Interviewer: What chemical problem does this site on bacterial 3-hydroxybutyrate dehydrogenase pose?

Designer: It offers a strand whose backbone can take hydrogen bonds, beside a helical surface that mixes greasy and charged side chains. A minibinder has to satisfy both at once. All structures and binding effects here are computed predictions rather than measurements.

Interviewer: The target sequence is: MVSDKVVLITGAASGIGYEIGVDFLREGAKVAFIDINENRLNKALEVINDYDCIGLQCDVSKEDELKIAIDKTIEQYGKIDVLINNAGLQHVASVEDFPADKFEEMIQVMLVAPFVASKYVLPTMKKEGWGRIINISSIWESCL

The starting binder, 66 residues long, is: MPLRIDTFNYRLVFDAKLPGGRDARLHVTITLIIITVEDDPDKAKASAERFIDFIERTIARYLASQ

A model of the two together, with the target as the first chain:
Amino acid sequence: MVSDKVVLITGAASGIGYEIGVDFLREGAKVAFIDINENRLNKALEVINDYDCIGLQCDVSKEDELKIAIDKTIEQYGKIDVLINNAGLQHVASVEDFPADKFEEMIQVMLVAPFVASKYVLPTMKKEGWGRIINISSIWESCL
Amino acid sequence: MPLRIDTFNYRLVFDAKLPGGRDARLHVTITLIIITVEDDPDKAKASAERFIDFIERTIARYLASQ
């Protein structure tokens, strides 16, 4: 199903993003693991060094860094077939105490970055006649 | 050109410790929005559904292991 597909995943040094990336590798895909935390990314990729993958440090809220990561993936593998926008931020506060700059950062990472990444990969997907863009978002609530 | 868009919601509940050691029940809603580019419309639905199933199984497995 996904053998020889090229996958780019954001927020991929840990958690759901990392596990999706590993499952793609197990199915014969090539994966670019993108994360802002270079140390965590390098540590995660040591475990899977036998697979065809790369790690790229990137702050997805910065369009120039995101563009570079996408360009490097295409340079390495010739295409991007699957884009997984998984990078996210959590901040827990009441509305009246929620910092406006933190909210803006969440919008940049969770909404703007997926749009920017999609903008860069869609032309390639349309040329190939095949593509998947997955936007993953999560909402965490506590019941006390 | 119209794109195929599929939305999937995944809801889990598990127990956690909050700062200060208090117990809490956490509800997690995960939303997947999958945009499918497929030039063969006869394949698009089945292909998208298999792809969704693959992603969902990975997420479910990860969350169950927490």

How do they meet?

Designer: The binder's second strand pairs with the target's strand, running from about G131 to C143. The binder's helix lies across target residues including I20, D23 and F24.

Interviewer: What does the mutant R25W do?

Designer: It is predicted to weaken binding. Binder R25, in the second strand, makes a backbone hydrogen bond with target C143. Tryptophan could in principle keep that bond, but the mutant has no reliable pose, so the cause is unclear. The starting design remains the parent sequence.

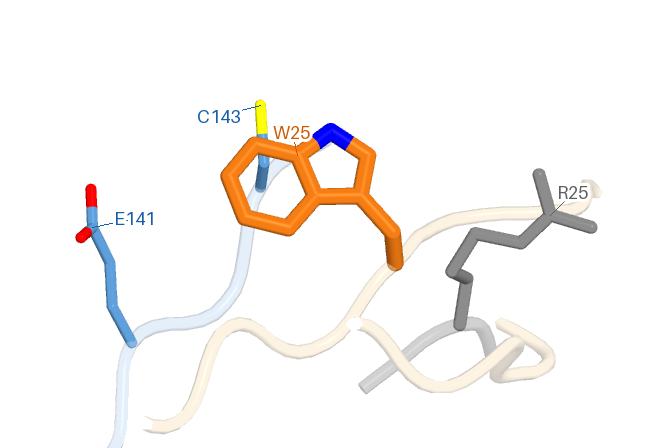
R25W near target E141 and C143, with the old side chain gray, the new one orange and target residues blue. These views use one predicted model apiece and draw its polar contacts as dashes; the text follows the consensus of the predictions, so the two can differ.

Interviewer: And R22E?

Designer: Computed binding is about the same. Binder R22, on the same strand, only grazes target L144, and glutamate makes no lasting contact. The reversed charge probably sits too far out to matter, and the edit is dropped.

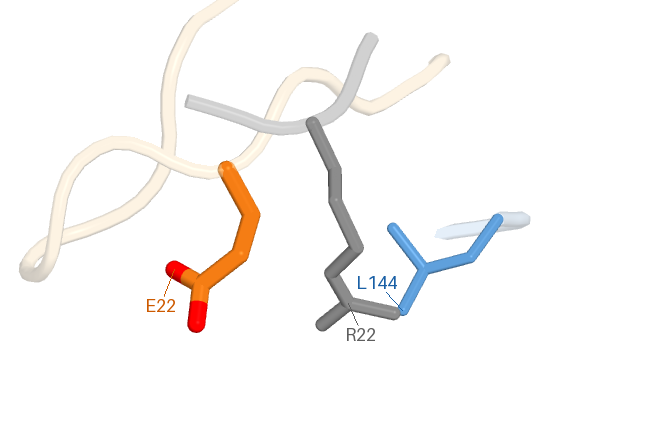
R22E shown with target L144.

Interviewer: What about Y62Q?

Designer: It is predicted to leave binding much as it is. In the binder's helix, Y62 covers target G15, I16 and E19, whereas glutamine reaches only I16. The ring's extra coverage seems dispensable here, but the tyrosine stays.

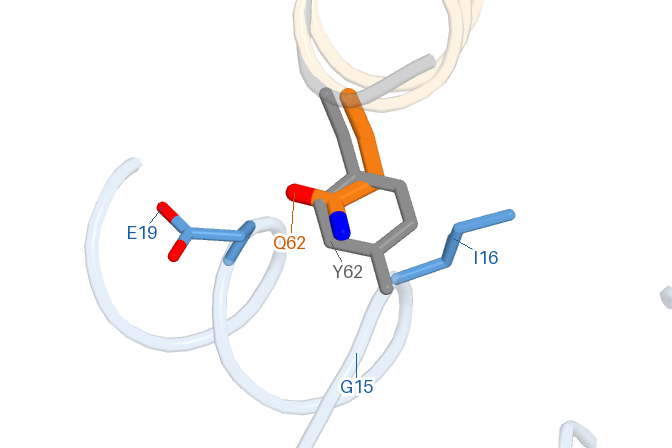
Y62Q beside target G15, I16 and E19.

Interviewer: How does D23S fare?

Designer: Computed binding hardly moves. This is the binder's D23, in its second strand, and aspartate and serine alike just brush target L144. The parent sequence stands.

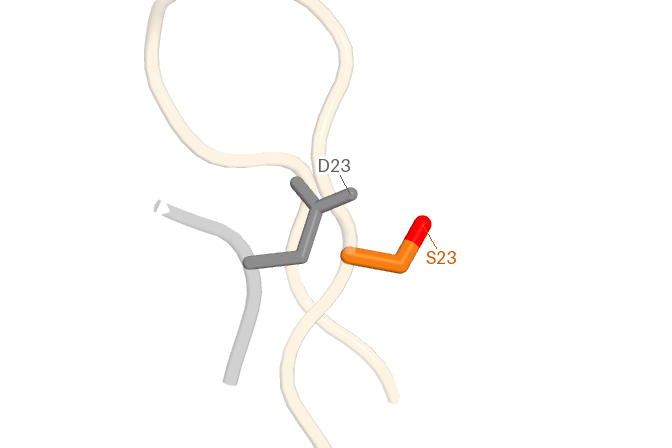
D23S, with the old binder laid onto the new pose and no target residue near enough to draw.

Interviewer: What happens with I55Y?

Designer: Predicted binding holds roughly steady. Position 55 of the binder's helix trades contact with target F24 for I20. Elsewhere, binder L26 gains target W140 and binder F51 gains target I84, while binder D39 loses its backbone bond to target G129. Gains and losses may cancel, and the edit is not kept.

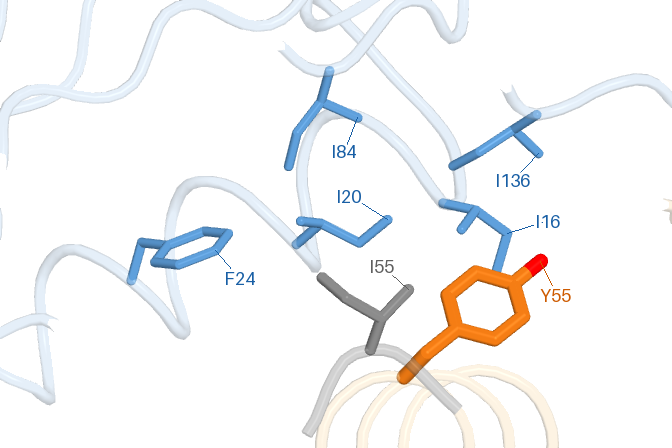
I55Y among target I16, I20, F24, I84 and I136.

Interviewer: What of R22H+R25Q+T31V+F54L?

Designer: Computed binding goes down, and no pose can be trusted. In the parent sequence, R22 skims target L144, while R25 and T31 bond through their backbones to target C143 and S137. Binder F54, in the helix, rests against target M1, D23, F24 and E27. Leucine might cover that patch less well, but no single edit can be blamed, and none is kept.

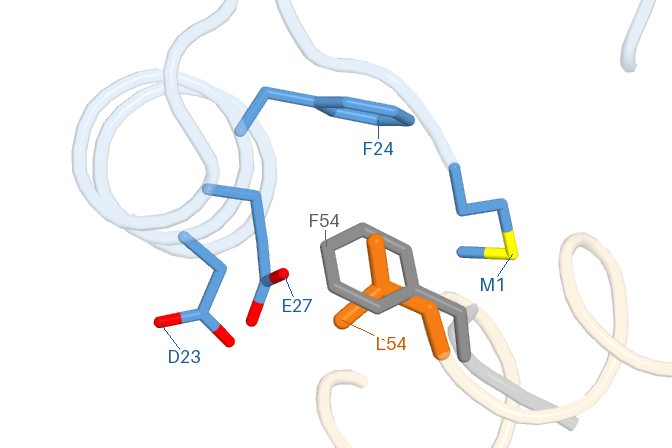
The F54L edit with target M1, D23, F24 and E27.

Interviewer: And F51Q?

Designer: That is predicted to diminish binding. Binder F51 reaches from the helix into a pocket of target V2, F24, V82, R132 and I134. The mutant cannot be placed with confidence, so I can only infer that a polar amide is a poor substitute for a ring in those largely greasy surroundings. F51 stays.

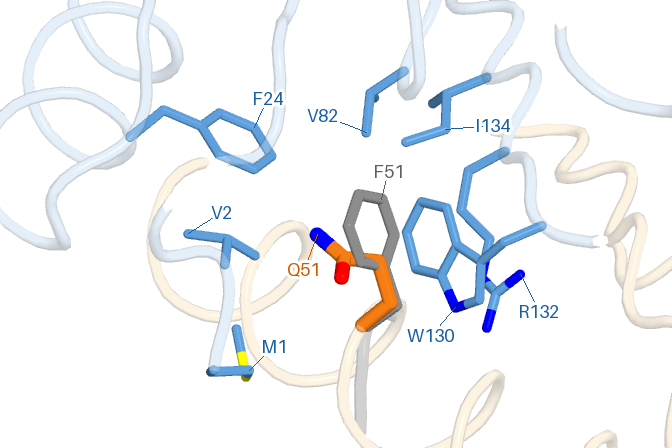
F51Q amid target M1, V2, F24, V82, W130, R132 and I134.

Interviewer: What does I59M do?

Designer: Computed binding is essentially unchanged. Binder I59, in the helix, lightly touches target I16, and the longer methionine also brushes I20. Binder R50 picks up target M1 as well. These contacts apparently add little, and the edit is set aside.

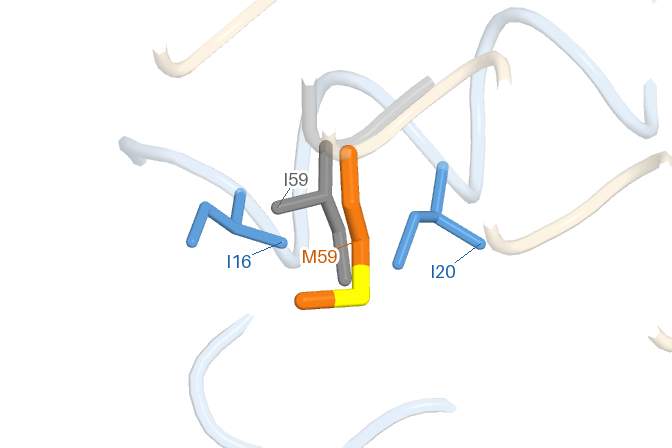
I59M near target I16 and I20.

Interviewer: How about I34L?

Designer: It is predicted to strengthen binding. Binder I34, in the pairing strand, lies against target I134. Leucine keeps that contact and adds target R132, while binder I55 now reaches target I134 too. Moving the branch one carbon outward may let strand and helix fit more snugly around that residue. This mutant becomes the parent sequence.

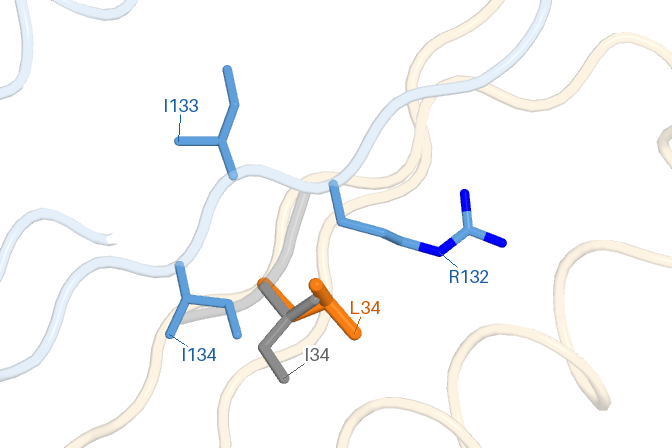
I34L beside target R132, I133 and I134.

Interviewer: And I55W?

Designer: Computed binding goes down sharply. Binder I55 now sits among target I20, F24 and I134. Tryptophan keeps I20 and reaches I136 but loses the other contacts, and binder L32 switches from target I136 to I134. Tyrosine is tolerated in the earlier parent sequence, so the trouble may be the larger double ring rather than aromatic character itself. I55 stays.

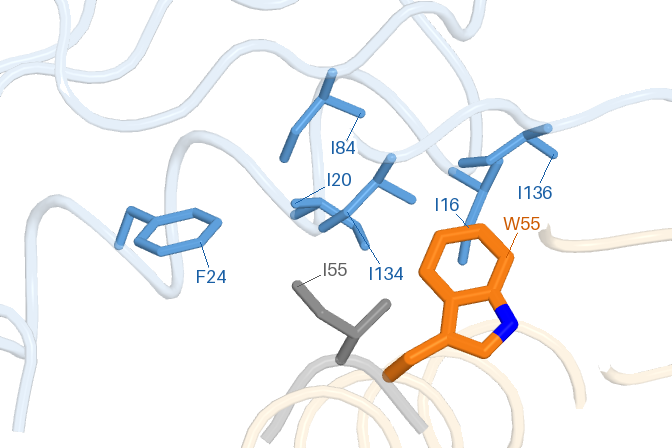
I55W among target I16, I20, F24, I84, I134 and I136.

Interviewer: What comes of I35L?

Designer: It is predicted to boost binding greatly, and the pose shifts. Binder I35 touches target I133 and pairs with its backbone. L35 instead nestles against target L122, M125 and G131, with backbone bonds to G131 and R132.

The strand pairing slides by two residues, so binder R25 now bonds with target E141 instead of C143. Binder A16 and A24 meet target W140 as binder F14 leaves it. The gain probably reflects this whole new alignment, with leucine suiting the greasy patch that binder V37 occupies in the starting design. The edit joins I34L in the parent sequence.

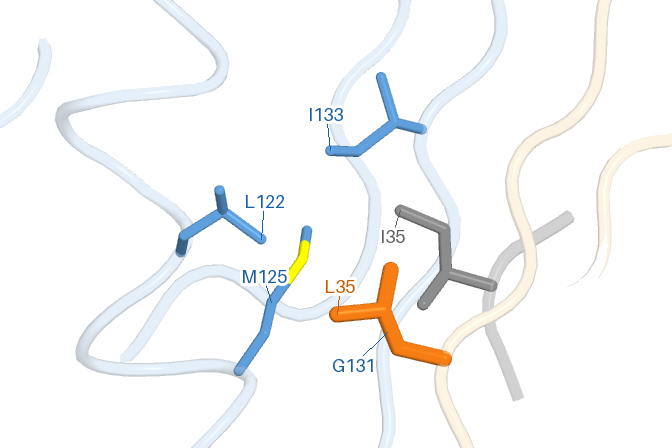
I35L with target L122, M125, G131 and I133, the old binder laid onto the new pose.

Interviewer: What about T58I+I59V+R61E+Y62I?

Designer: Together these helix edits are predicted to weaken binding severely. Isoleucine at 58 still touches target E19, I20 and D23 but lacks threonine's hydrogen bond to D23. Binder V59 keeps target I16, and binder I62 loses target G15. Binder R61 forms a salt bridge with target D23, though it is also near the positive target R26; glutamate puts a negative charge beside D23 instead. That repulsion is a plausible cause, but it isn't tested alone. None of the edits is kept.

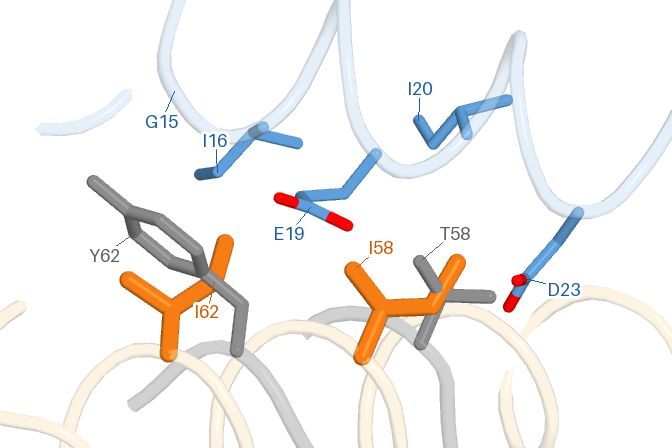
T58I and Y62I beside target G15, I16, E19, I20 and D23.

Interviewer: And L3N?

Designer: Predicted binding stays about level. Binder L3, in the first strand, leans on target K126 and G129, while asparagine finds no stable partner. Binder F51 also loses target W130. These contacts seem to contribute little, and L3 remains.

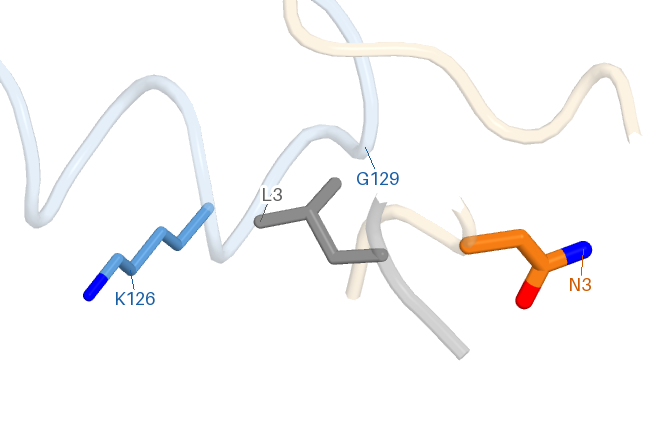
L3N near target K126 and G129.

Interviewer: How does T58Q turn out?

Designer: Computed binding goes down a long way. Glutamine still touches target I20 and D23 but loses E19 and the hydrogen bond to D23. Binder I55 gains target F24, yet binder F51 loses target V2 and W130, and binder L32 loses target I134. A longer side chain here may unsettle how the helix sits, so the edit is discarded.

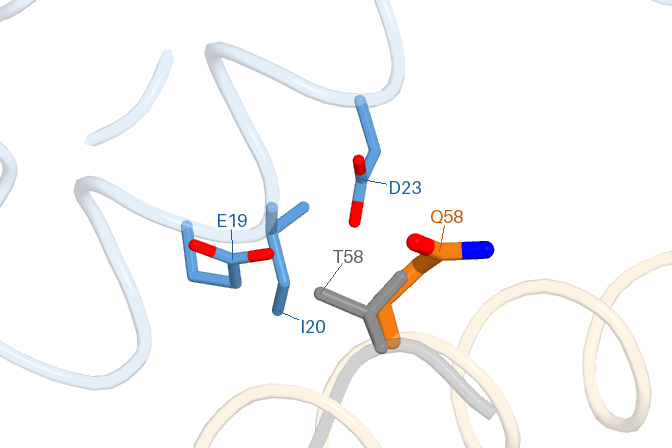
T58Q with target E19, I20 and D23.

Interviewer: What does L32I+K43P+F51Y+T58V do?

Designer: The combination is predicted to strengthen binding. Binder I32 keeps leucine's contact with target I134, and loop position 43 has no steady contact before or after. Binder Y51 holds target V2, F24, V82, W130 and R132, exchanging M1 for I134. Binder V58, about the size of threonine, still fits against target E19, I20 and D23 without the hydrogen bond, so that bond appears optional. Binder I55 also gains target I20 and I136.

Closer hydrophobic packing may explain the result, though no one edit can take the credit. All four enter the parent sequence.

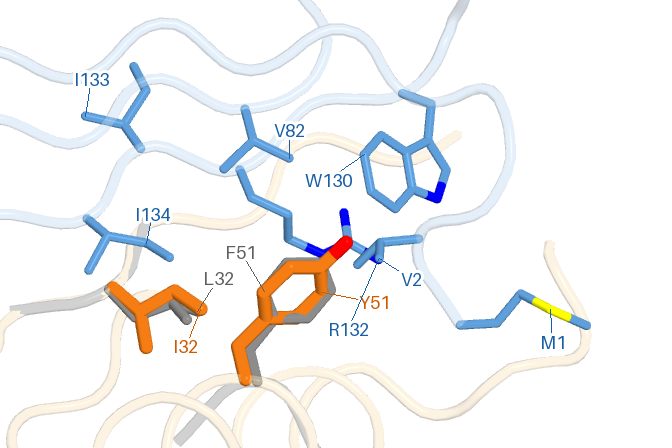
F51Y and L32I with target M1, V2, V82, W130, R132, I133 and I134.

Interviewer: And L26M+L34F+Y51Q+L63V?

Designer: That is predicted to diminish binding greatly. Binder M26 adds target I16 to its contacts with S138 and W140, binder F34 stays on target R132, and binder V63 stays on target W140. Glutamine at 51, however, retains only R132 from its pocket, and binder L35 and S47 lose their hydrogen bonds to target R132. The emptied pocket echoes F51Q, but the other edits may contribute. The parent sequence is unchanged.

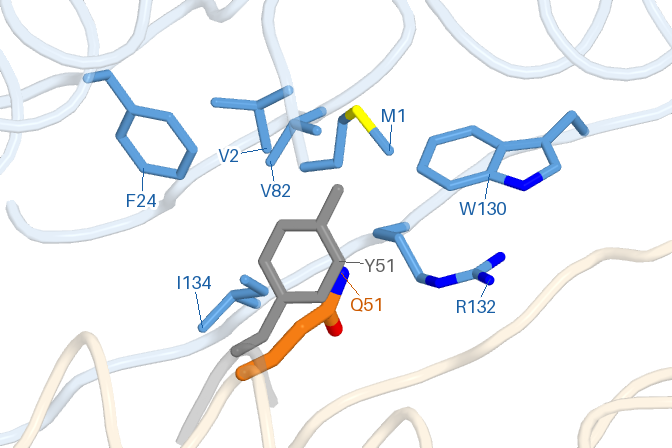
The Y51Q edit amid target M1, V2, F24, V82, W130, R132 and I134.

Interviewer: What about L63G?

Designer: Computed binding goes down. Binder L63, near the helix's end, rests on target W140, and glycine has no side chain to offer it. Binder L26 also loses target S138, and binder Y62 loses target E19. Glycine may loosen the helix as well as removing a greasy contact, so L63 stays.

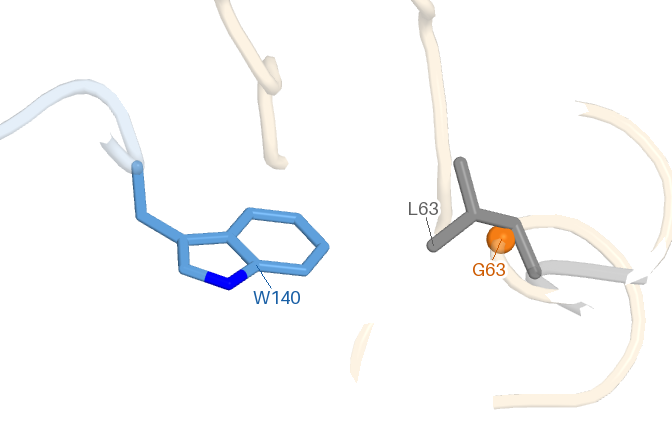
L63G beside target W140.

Interviewer: And L34F by itself?

Designer: It is predicted to weaken binding substantially. Phenylalanine touches target R132 just as leucine does, but binder S47 loses its hydrogen bond to that arginine. Binder Y51 loses target V82, and binder F54 loses target E27. The ring probably crowds the neighboring helix. This edit could therefore account for much of the loss in the combined mutant containing it. L34 stays.

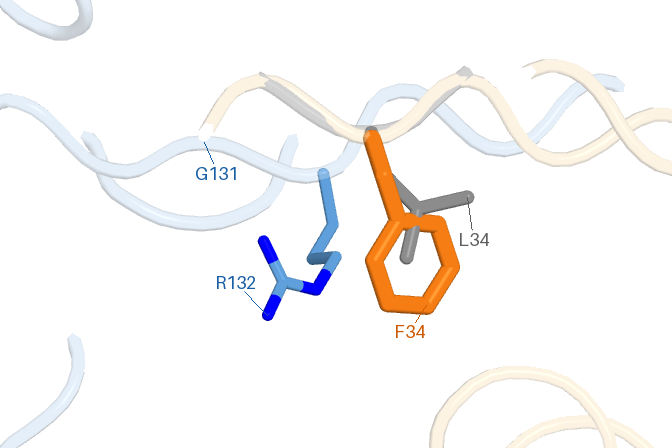
L34F beside target G131 and R132.

Interviewer: Which design comes out best overall?

Designer: The one carrying L32I+I34L+I35L+K43P+F51Y+T58V. Its computed binding is far stronger than the starting design's, and its interface is predicted with confidence.

Its sequence is: MPLRIDTFNYRLVFDAKLPGGRDARLHVTITIILLTVEDDPDPAKASAERYIDFIERVIARYLASQ

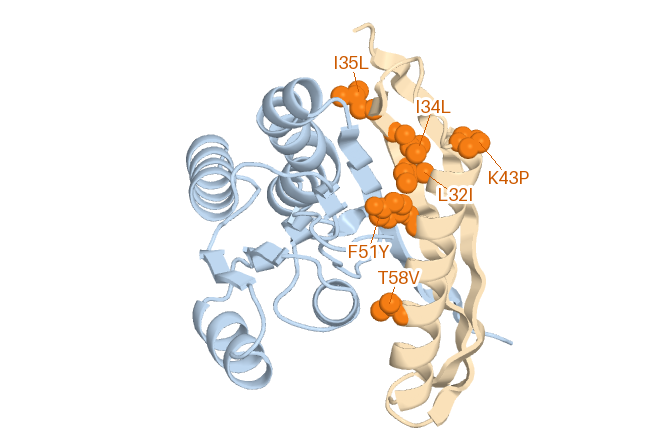
The whole final complex, with the target pale blue, the binder pale orange and side chains that differ from the start as orange spheres.

Interviewer: So what does this target want from a binder?

Designer: The predictions favor a strand paired along the target's backbone from G129 to C143, with leucine at binder position 35 against target L122 and M125, and leucine at 34 beside target R132. On the binder's helix, they favor an aromatic ring at 51 in the pocket around target F24 and V82, isoleucine at 55, and a compact threonine or valine at 58. Leucine at 63 covers target W140. Arginine at 61 looks worth keeping near target D23, though that evidence comes from a combined mutant.

They disfavor tryptophan at 25 or 55, phenylalanine at 34, glutamine at 51 or 58, and glycine at 63. Binder positions 3, 22, 23, 59 and 62 tolerate the single edits tried. Where the binder sits closest, the predictions favor greasy side chains shaped to the available space.